# Side-chain replacements in a minibinder for a RimI-like enzyme

The target is a ribosomal protein S18 acetylase RimI-like enzyme from Actinomycetes.

Target sequence: MTLSALMIRRAEPSDAGFLTEMLCAAVNWDDGRAALTRAQVLADPTLARYVSGWPRSGDLGVVGERGGPVGAAWLRLFTADEPGYGYVADDVPEVSVAVLPGWRGQGIGAELLSELFAIATDTRVSLSVERANRARELYRRLGFQTVAAGAQSDTMVKILR

Starting binder: MTKEERLKKALKEYQKAKKFFKKLLEKYKGDPEMSKKLIKEFSLAVFNILKKYDVRIQDIALN

Predicted starting complex, target first:
Amino acid sequence: MTLSALMIRRAEPSDAGFLTEMLCAAVNWDDGRAALTRAQVLADPTLARYVSGWPRSGDLGVVGERGGPVGAAWLRLFTADEPGYGYVADDVPEVSVAVLPGWRGQGIGAELLSELFAIATDTRVSLSVERANRARELYRRLGFQTVAAGAQSDTMVKILR
Amino acid sequence: MTKEERLKKALKEYQKAKKFFKKLLEKYKGDPEMSKKLIKEFSLAVFNILKKYDVRIQDIALN
Repeated sequence: MTLSALMIRRAEPSDAGFLTEMLCAAVNWDDGRAALTRAQVLADPTLARYVSGWPRSGDLGVVGERGGPVGAAWLRLFTADEPGYGYVADDVPEVSVAVLPGWRGQGIGAELLSELFAIATDTRVSLSVERANRARELYRRLGFQTVAAGAQSDTMVKILR
Repeated sequence: MTKEERLKKALKEYQKAKKFFKKLLEKYKGDPEMSKKLIKEFSLAVFNILKKYDVRIQDIALN
């Protein structure tokens, strides 16, 4: 049985709704937690800032499709007074990635990140990941290194050049 | 400190910050620039709490 080839394209202003759905998927990665609703995610300024106003200056994203959107990866710059969880510097964007639940486990996240990094012009990118999240293993394989570790989470940085 | 103790303390500080900023946001709801500033200050206060106790907003903002 042959599945449709994954097609990856640049994210557009019209993808804001799908990126919001992907933010919710990323926020709710842990099945052991009560899921936050879309409304709760958008009402929380520490979470909503990852997609609010898409696109804004410095944003870059890709969307993966198999007959329709199945995942996305994107970059956004933050500042010290409006940080993200993985903030390291004003010129280091944070990376976000998510894949719809029915499409996980097929390497789509890795493909999205690889394509995003191939088109990015930033020198470095960062993220924050909880150590219990399997995605941390993916980030290591893609060249992210831990630069700060807390009790349950790592801040990781990848040099893009 | 245990994860349970960190969460309890983080939740307490988070709820205090939320109550304080909710009152300020209501007070200034007709002032867009002040509202933007207050949301920014609230979010930074929240990130400082999360960093202090190394917990995630999902752990303390479960409704």

All structures and binding changes here are computed predictions, not measurements.

## Candidate 1

In which direction do Arg6→Met and Gln58→Trp push predicted binding?

Result: Downward, so the starting binder remains the baseline. Trp58 reaches the target's Leu47 and Glu130 but gives up glutamine's hydrogen bond to the Val27 backbone. Met6 still touches target Ala151 but loses arginine's bond to Gln152. The added packing may not repay the lost bonds, though neither replacement is tested alone.

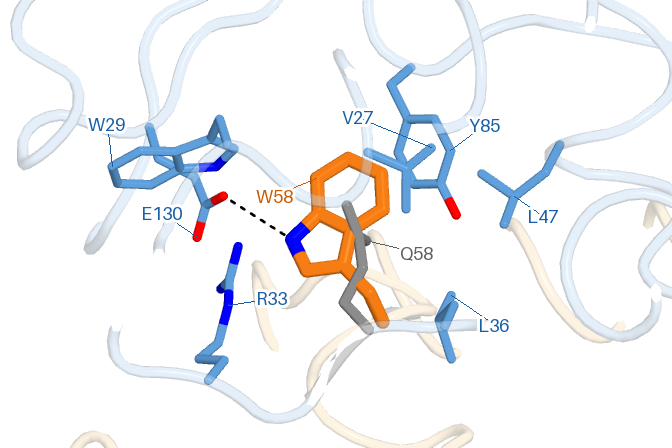
Gln58→Trp, with the old side chain gray, the new one orange, and target residues including Val27, Leu47 and Glu130 blue. Throughout, dashed lines are the polar contacts of just the one model drawn; some don't hold up in repeat predictions, and the text doesn't count them.

## Candidate 2

What happens to modelled affinity when Ala61→Ile is introduced?

Result: Affinity rises, and Ile61 joins the baseline. Alanine, in the binder's third helix, has no steady partner, whereas isoleucine rests against target Leu36. Covering this hydrophobic side chain probably explains the gain.

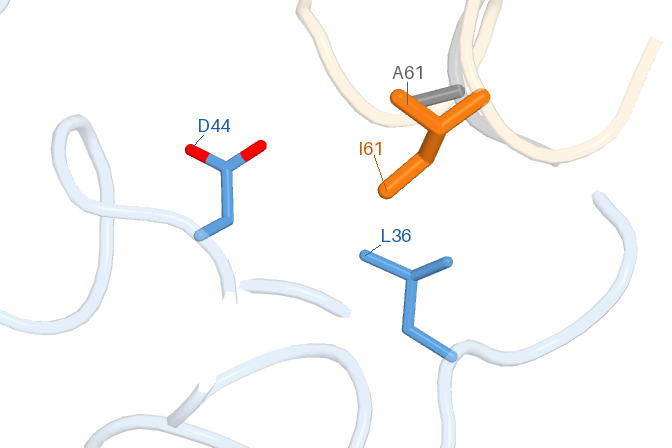
Ala61→Ile beside target Leu36 and Asp44.

## Candidate 3

Would you expect Ser43→Thr and Gln58→Glu to help the binder engage?

Result: No, they should hinder it severely, and both are dropped. In the baseline, Ser43 hydrogen-bonds to target Arg49 and Gln58 to the target's Val27 backbone. The candidate has no reliable bound arrangement. Threonine's extra methyl may crowd its site, or glutamate may fail where a hydrogen-bond donor is needed.

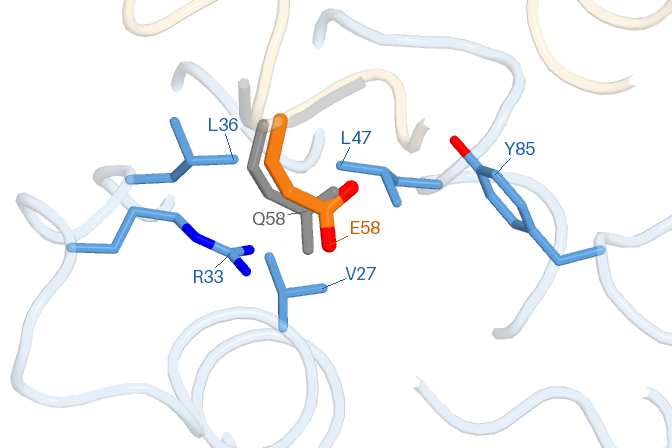
Gln58→Glu near target Val27, Arg33 and Leu36.

## Candidate 4

Tighter or looser predicted binding after Asp54→Phe?

Result: Far looser, so Asp54 stays. This loop aspartate hydrogen-bonds to the target backbone from Ala151 to Ser153. A phenyl ring cannot make such bonds, which may be why the candidate finds no convincing placement.

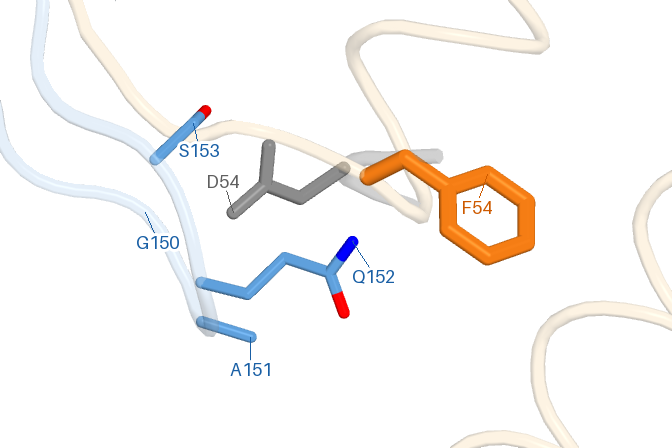
Asp54→Phe laid onto the earlier pose, beside target Gly150 through Ser153.

## Candidate 5

Which way does Arg6→Glu move computed binding?

Result: Upward, and Glu6 is carried forward. Arginine, in the first helix, contacts target Ala151 and Gln152, while glutamate has no steady partner. Elsewhere, binder Phe42 meets target Pro45, and binder Lys3 leaves the like-charged target Arg33 as binder Arg56 approaches it. These mixed changes do not clearly explain the gain.

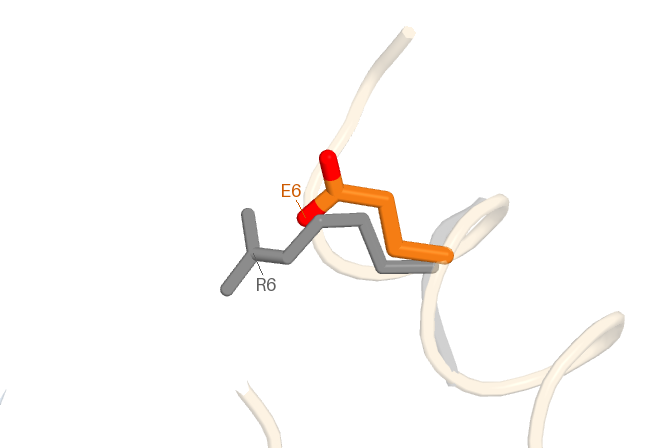
Arg6→Glu, with the old binder laid onto the new pose.

## Candidate 6

What becomes of predicted affinity with Ser43→Glu, Arg56→Val and Ile57→Lys?

Result: It falls sharply, and the baseline stands. No trustworthy complex emerges. Valine cannot reproduce Arg56's salt bridge to target Glu130, lysine brings charge to where Ile57 meets target Leu47 and Tyr85, and glutamate is larger than the serine bonded to target Arg49. Any of these could contribute.

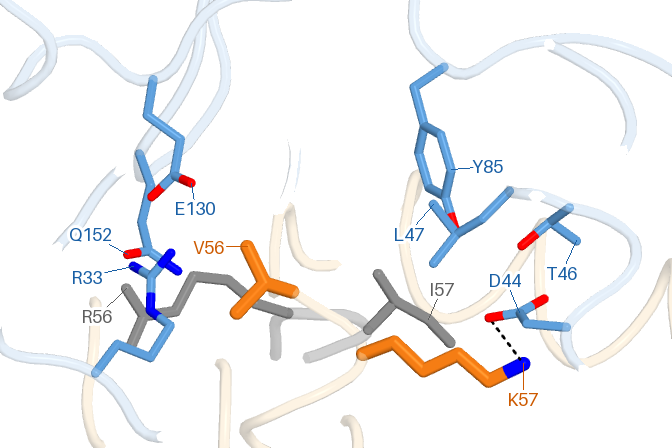
Arg56→Val and Ile57→Lys near target Leu47, Tyr85 and Glu130.

## Candidate 7

Should Lys40→Arg, Val55→Thr and Ile57→Lys be expected to aid engagement?

Result: No, they should hinder it greatly, and none is kept. The binder's placement becomes uncertain. Arginine preserves the charge that pairs Lys40 with target Asp81, and Val55 only grazes target Gln152. That leaves lysine beside the hydrophobic target Leu47 as the likeliest, though unproven, cause.

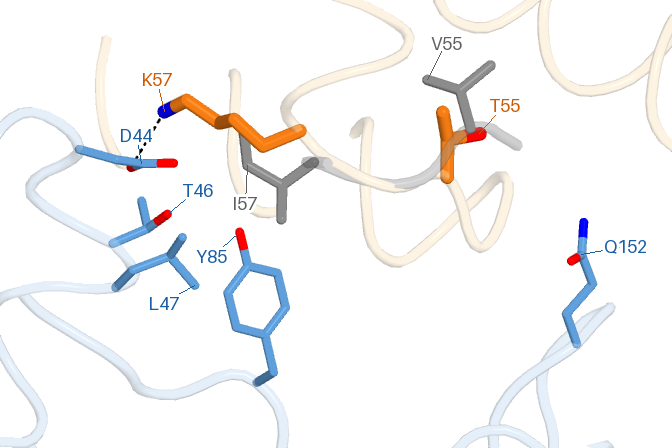
Ile57→Lys and Val55→Thr near target Leu47, Tyr85 and Gln152.

## Candidate 8

Is modelled binding tighter or looser after Leu50→Tyr, Asp54→Gln and Ile57→Val?

Result: Much looser, so the baseline is unchanged. Leu50 and Ile57 both lean on target Tyr85, and Asp54 lies against target Ala151. Resizing all three may spoil the fit, but without a dependable complex the cause stays open.

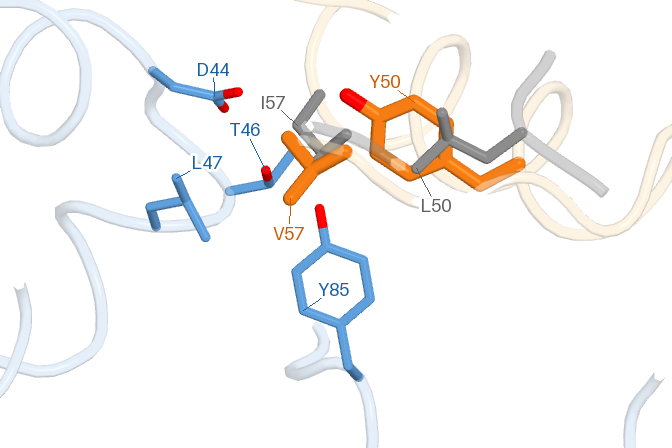
Ile57→Val and Leu50→Tyr near target Leu47 and Tyr85.

## Candidate 9

In which direction do Leu44→Tyr and Leu50→Phe push predicted binding?

Result: Steeply downward, and both leucines stay. From the second helix, Leu44 contacts target Asp81 and Pro83, and Leu50 contacts target Tyr85. The candidate cannot be placed reliably, suggesting that at least one site lacks room for a ring.

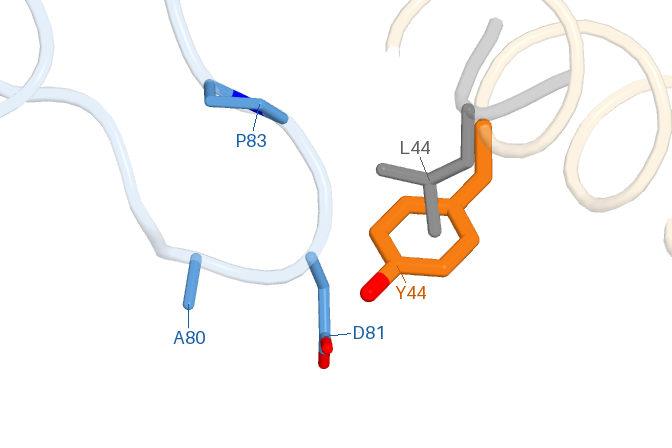
Leu44→Tyr beside target Ala80, Asp81 and Pro83.

## Candidate 10

What happens to computed affinity when Lys3→Tyr and Met34→Lys are introduced?

Result: It rises, and both enter the baseline. Binder position 3 only brushes target Gln152 before and after, and position 34 has no steady target contact. Binder Gln58 gains a hydrogen bond to target Glu130, so the benefit may be indirect.

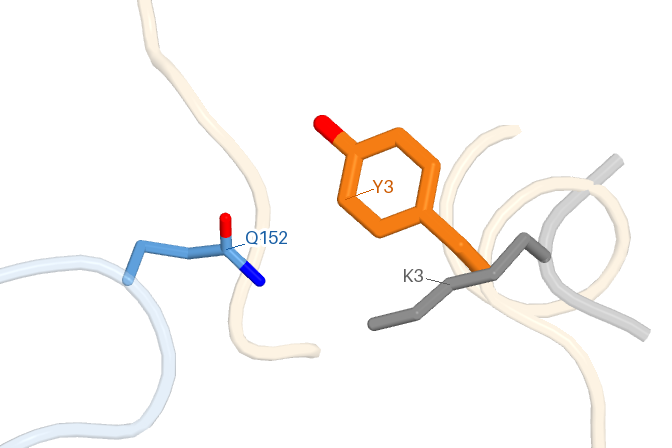
Lys3→Tyr beside target Gln152.

## Candidate 11

Would you expect Phe42→Lys, Leu50→Gln and Ile60→Leu to help engagement?

Result: No, they should hinder it badly, and the candidate is set aside. Lys42 loses phenylalanine's contact with target Pro45. Gln50 still meets target Tyr85, but with a polar side chain, while position 60 stays off the interface. Reduced hydrophobic packing is a plausible cause.

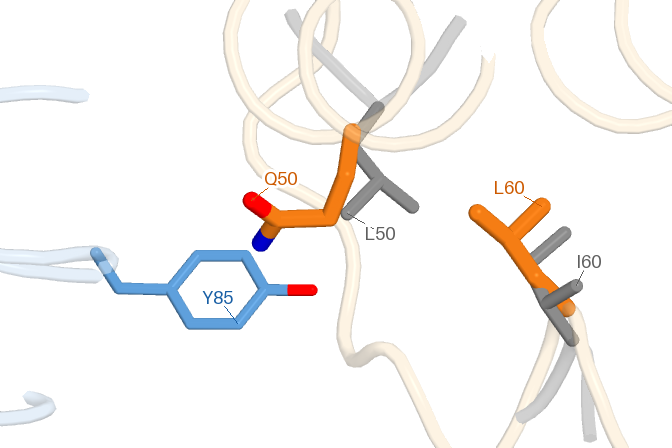
Leu50→Gln and Ile60→Leu, shown with target Tyr85.

## Candidate 12

Tighter or looser predicted binding after Leu44→Asn, Phe47→Ile and Gln58→Ile?

Result: Far looser, and all are discarded. No credible bound structure appears. In the baseline, Phe47 spans target Thr46, Pro83, Gly84 and Tyr85, a surface isoleucine may cover poorly. Asn44 also offers target Pro83 a more polar neighbor, and Ile58 lacks glutamine's hydrogen-bonding amide, so blame cannot be assigned.

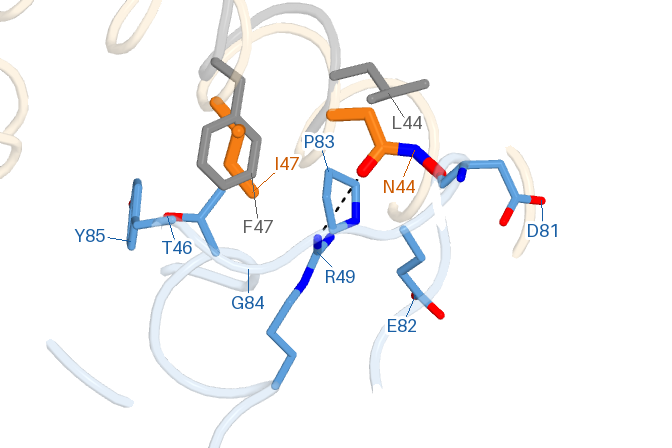
Phe47→Ile and Leu44→Asn near target Thr46, Pro83 and Tyr85.

## Candidate 13

Which way does Ile61→Ala move modelled binding?

Result: Sharply downward, so Ile61 stays. Isoleucine by now touches target Leu36, Gln40 and Asp44, and alanine holds none of them. The binder shifts, and its Ser43 loses the bond to target Arg49. Isoleucine's bulk appears to help seat the whole binder.

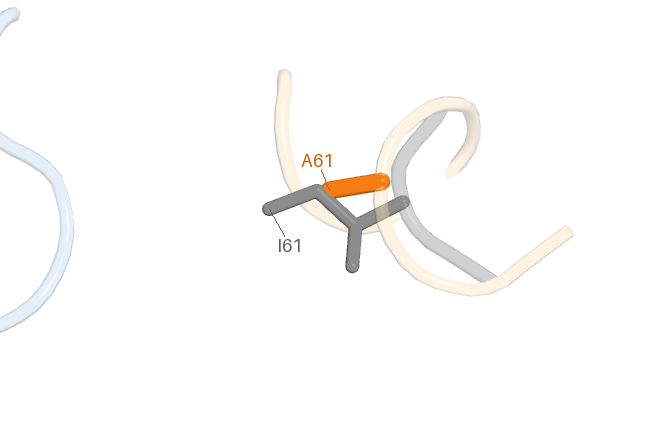
Ile61→Ala, with the old binder laid onto the new pose.

## Candidate 14

What becomes of predicted affinity with Phe47→Thr and Arg56→Glu?

Result: It falls steeply, and neither is kept. The binding arrangement is unresolved. Threonine removes the ring lying against target Pro83 and Tyr85, while glutamate would face target Glu130 with a like charge where arginine forms a salt bridge. Either could be costly.

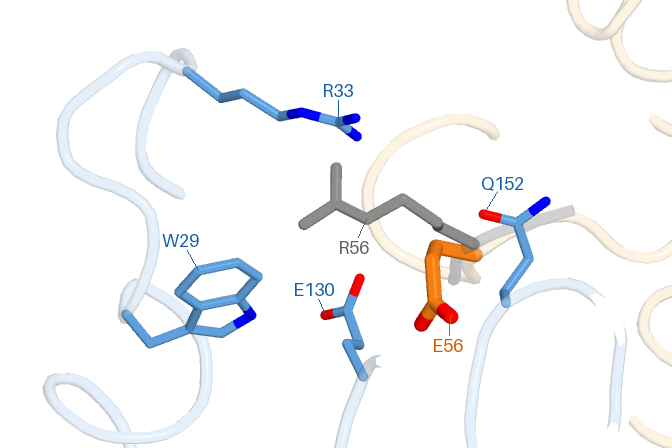
Arg56→Glu laid onto the earlier pose, near target Arg33 and Glu130.

## Candidate 15

Would you expect Ser43→Asn to help the binder engage?

Result: No, it should hinder it greatly, so serine remains. Ser43 touches target Pro45 and hydrogen-bonds to target Arg49. Asparagine does neither, and the binder shifts, drawing its Ile39 and Phe42 off that proline. The site probably needs a small side chain as well as a polar one.

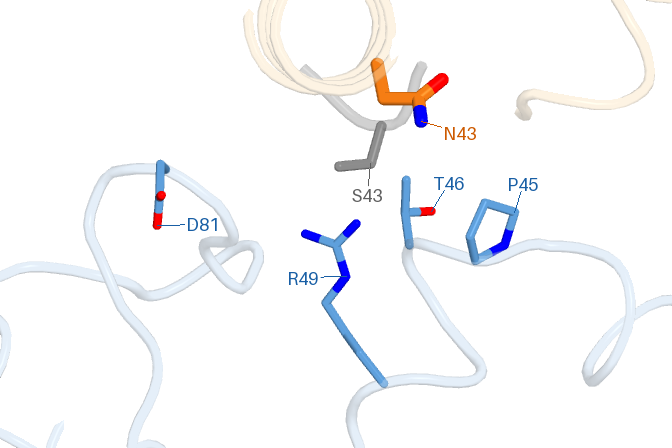
Ser43→Asn near target Pro45, Thr46 and Arg49.

## Candidate 16

Is computed binding tighter or looser after Gln15→Lys, Phe42→Tyr and Ile60→Leu?

Result: Tighter, and all three join the baseline. Tyr42 keeps a ring against target Pro45, while positions 15 and 60 remain without steady target contacts. Binder Tyr3 settles against target Gln152, and binder Asp54 bonds to the target's Ala151 backbone. No single replacement can take the credit.

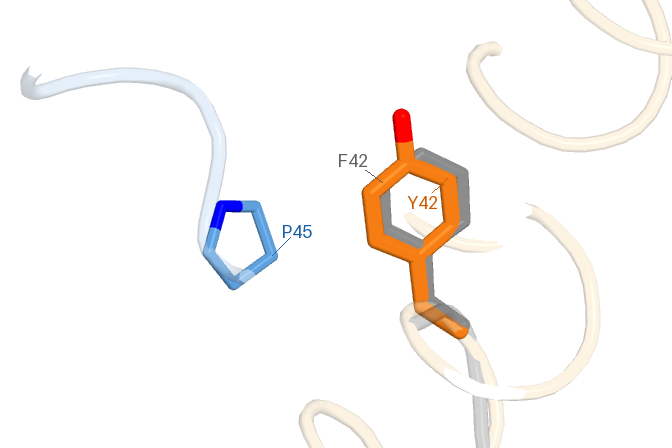
Phe42→Tyr beside target Pro45.

## Candidate 17

In which direction does Arg56→Lys push predicted binding?

Result: Nowhere much, so the baseline keeps arginine. Both side chains form a salt bridge with target Glu130 and sit near target Arg33, suggesting that positive charge matters more here than exact shape.

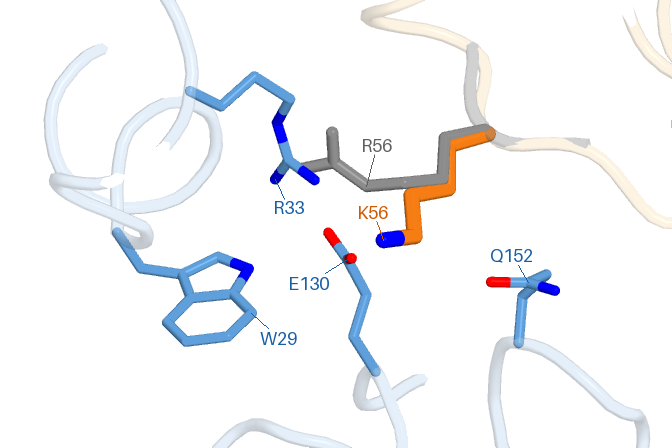
Arg56→Lys near target Arg33, Glu130 and Gln152.

## What the target wants

Candidate 16 is the best design, with far better predicted binding than the start. It carries Lys3→Tyr, Arg6→Glu, Gln15→Lys, Met34→Lys, Phe42→Tyr, Ile60→Leu and Ala61→Ile.

Final binder: MTYEEELKKALKEYKKAKKFFKKLLEKYKGDPEKSKKLIKEYSLAVFNILKKYDVRIQDLILN

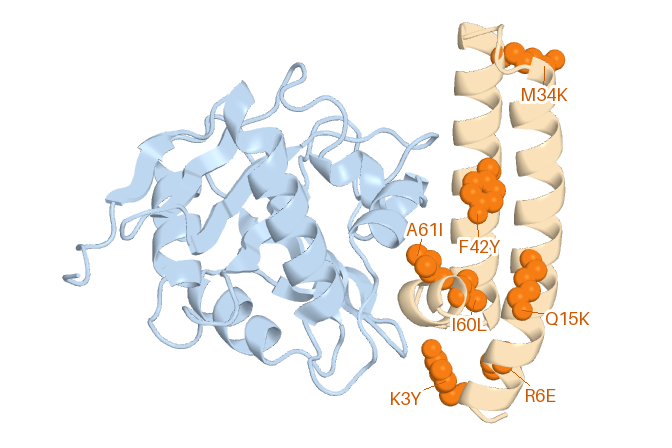
The final complex, with the target pale blue, the binder pale orange, and side chains that differ from the start as orange spheres.

The predictions favor a hydrophobic binder face, with Leu44, Phe47, Leu50 and Ile57 covering the target's Thr46, Leu47, Pro83 and Tyr85. They also favor an aromatic residue at binder position 42 against target Pro45, and isoleucine at 61 against target Leu36.

Around that face, they favor matched polar groups: small Ser43 for target Arg49, Asp54 for the target backbone at Ala151, a positive charge at 56 for target Glu130, and Gln58 for the target backbone at Val27.

Single replacements argue most clearly against alanine at 61, asparagine at 43 and phenylalanine at 54. Combined replacements argue, less conclusively, against lysine at 57, losing the ring at 47 or the positive charge at 56, replacing Gln58, and exchanging Leu44 or Leu50 for aromatic or polar residues.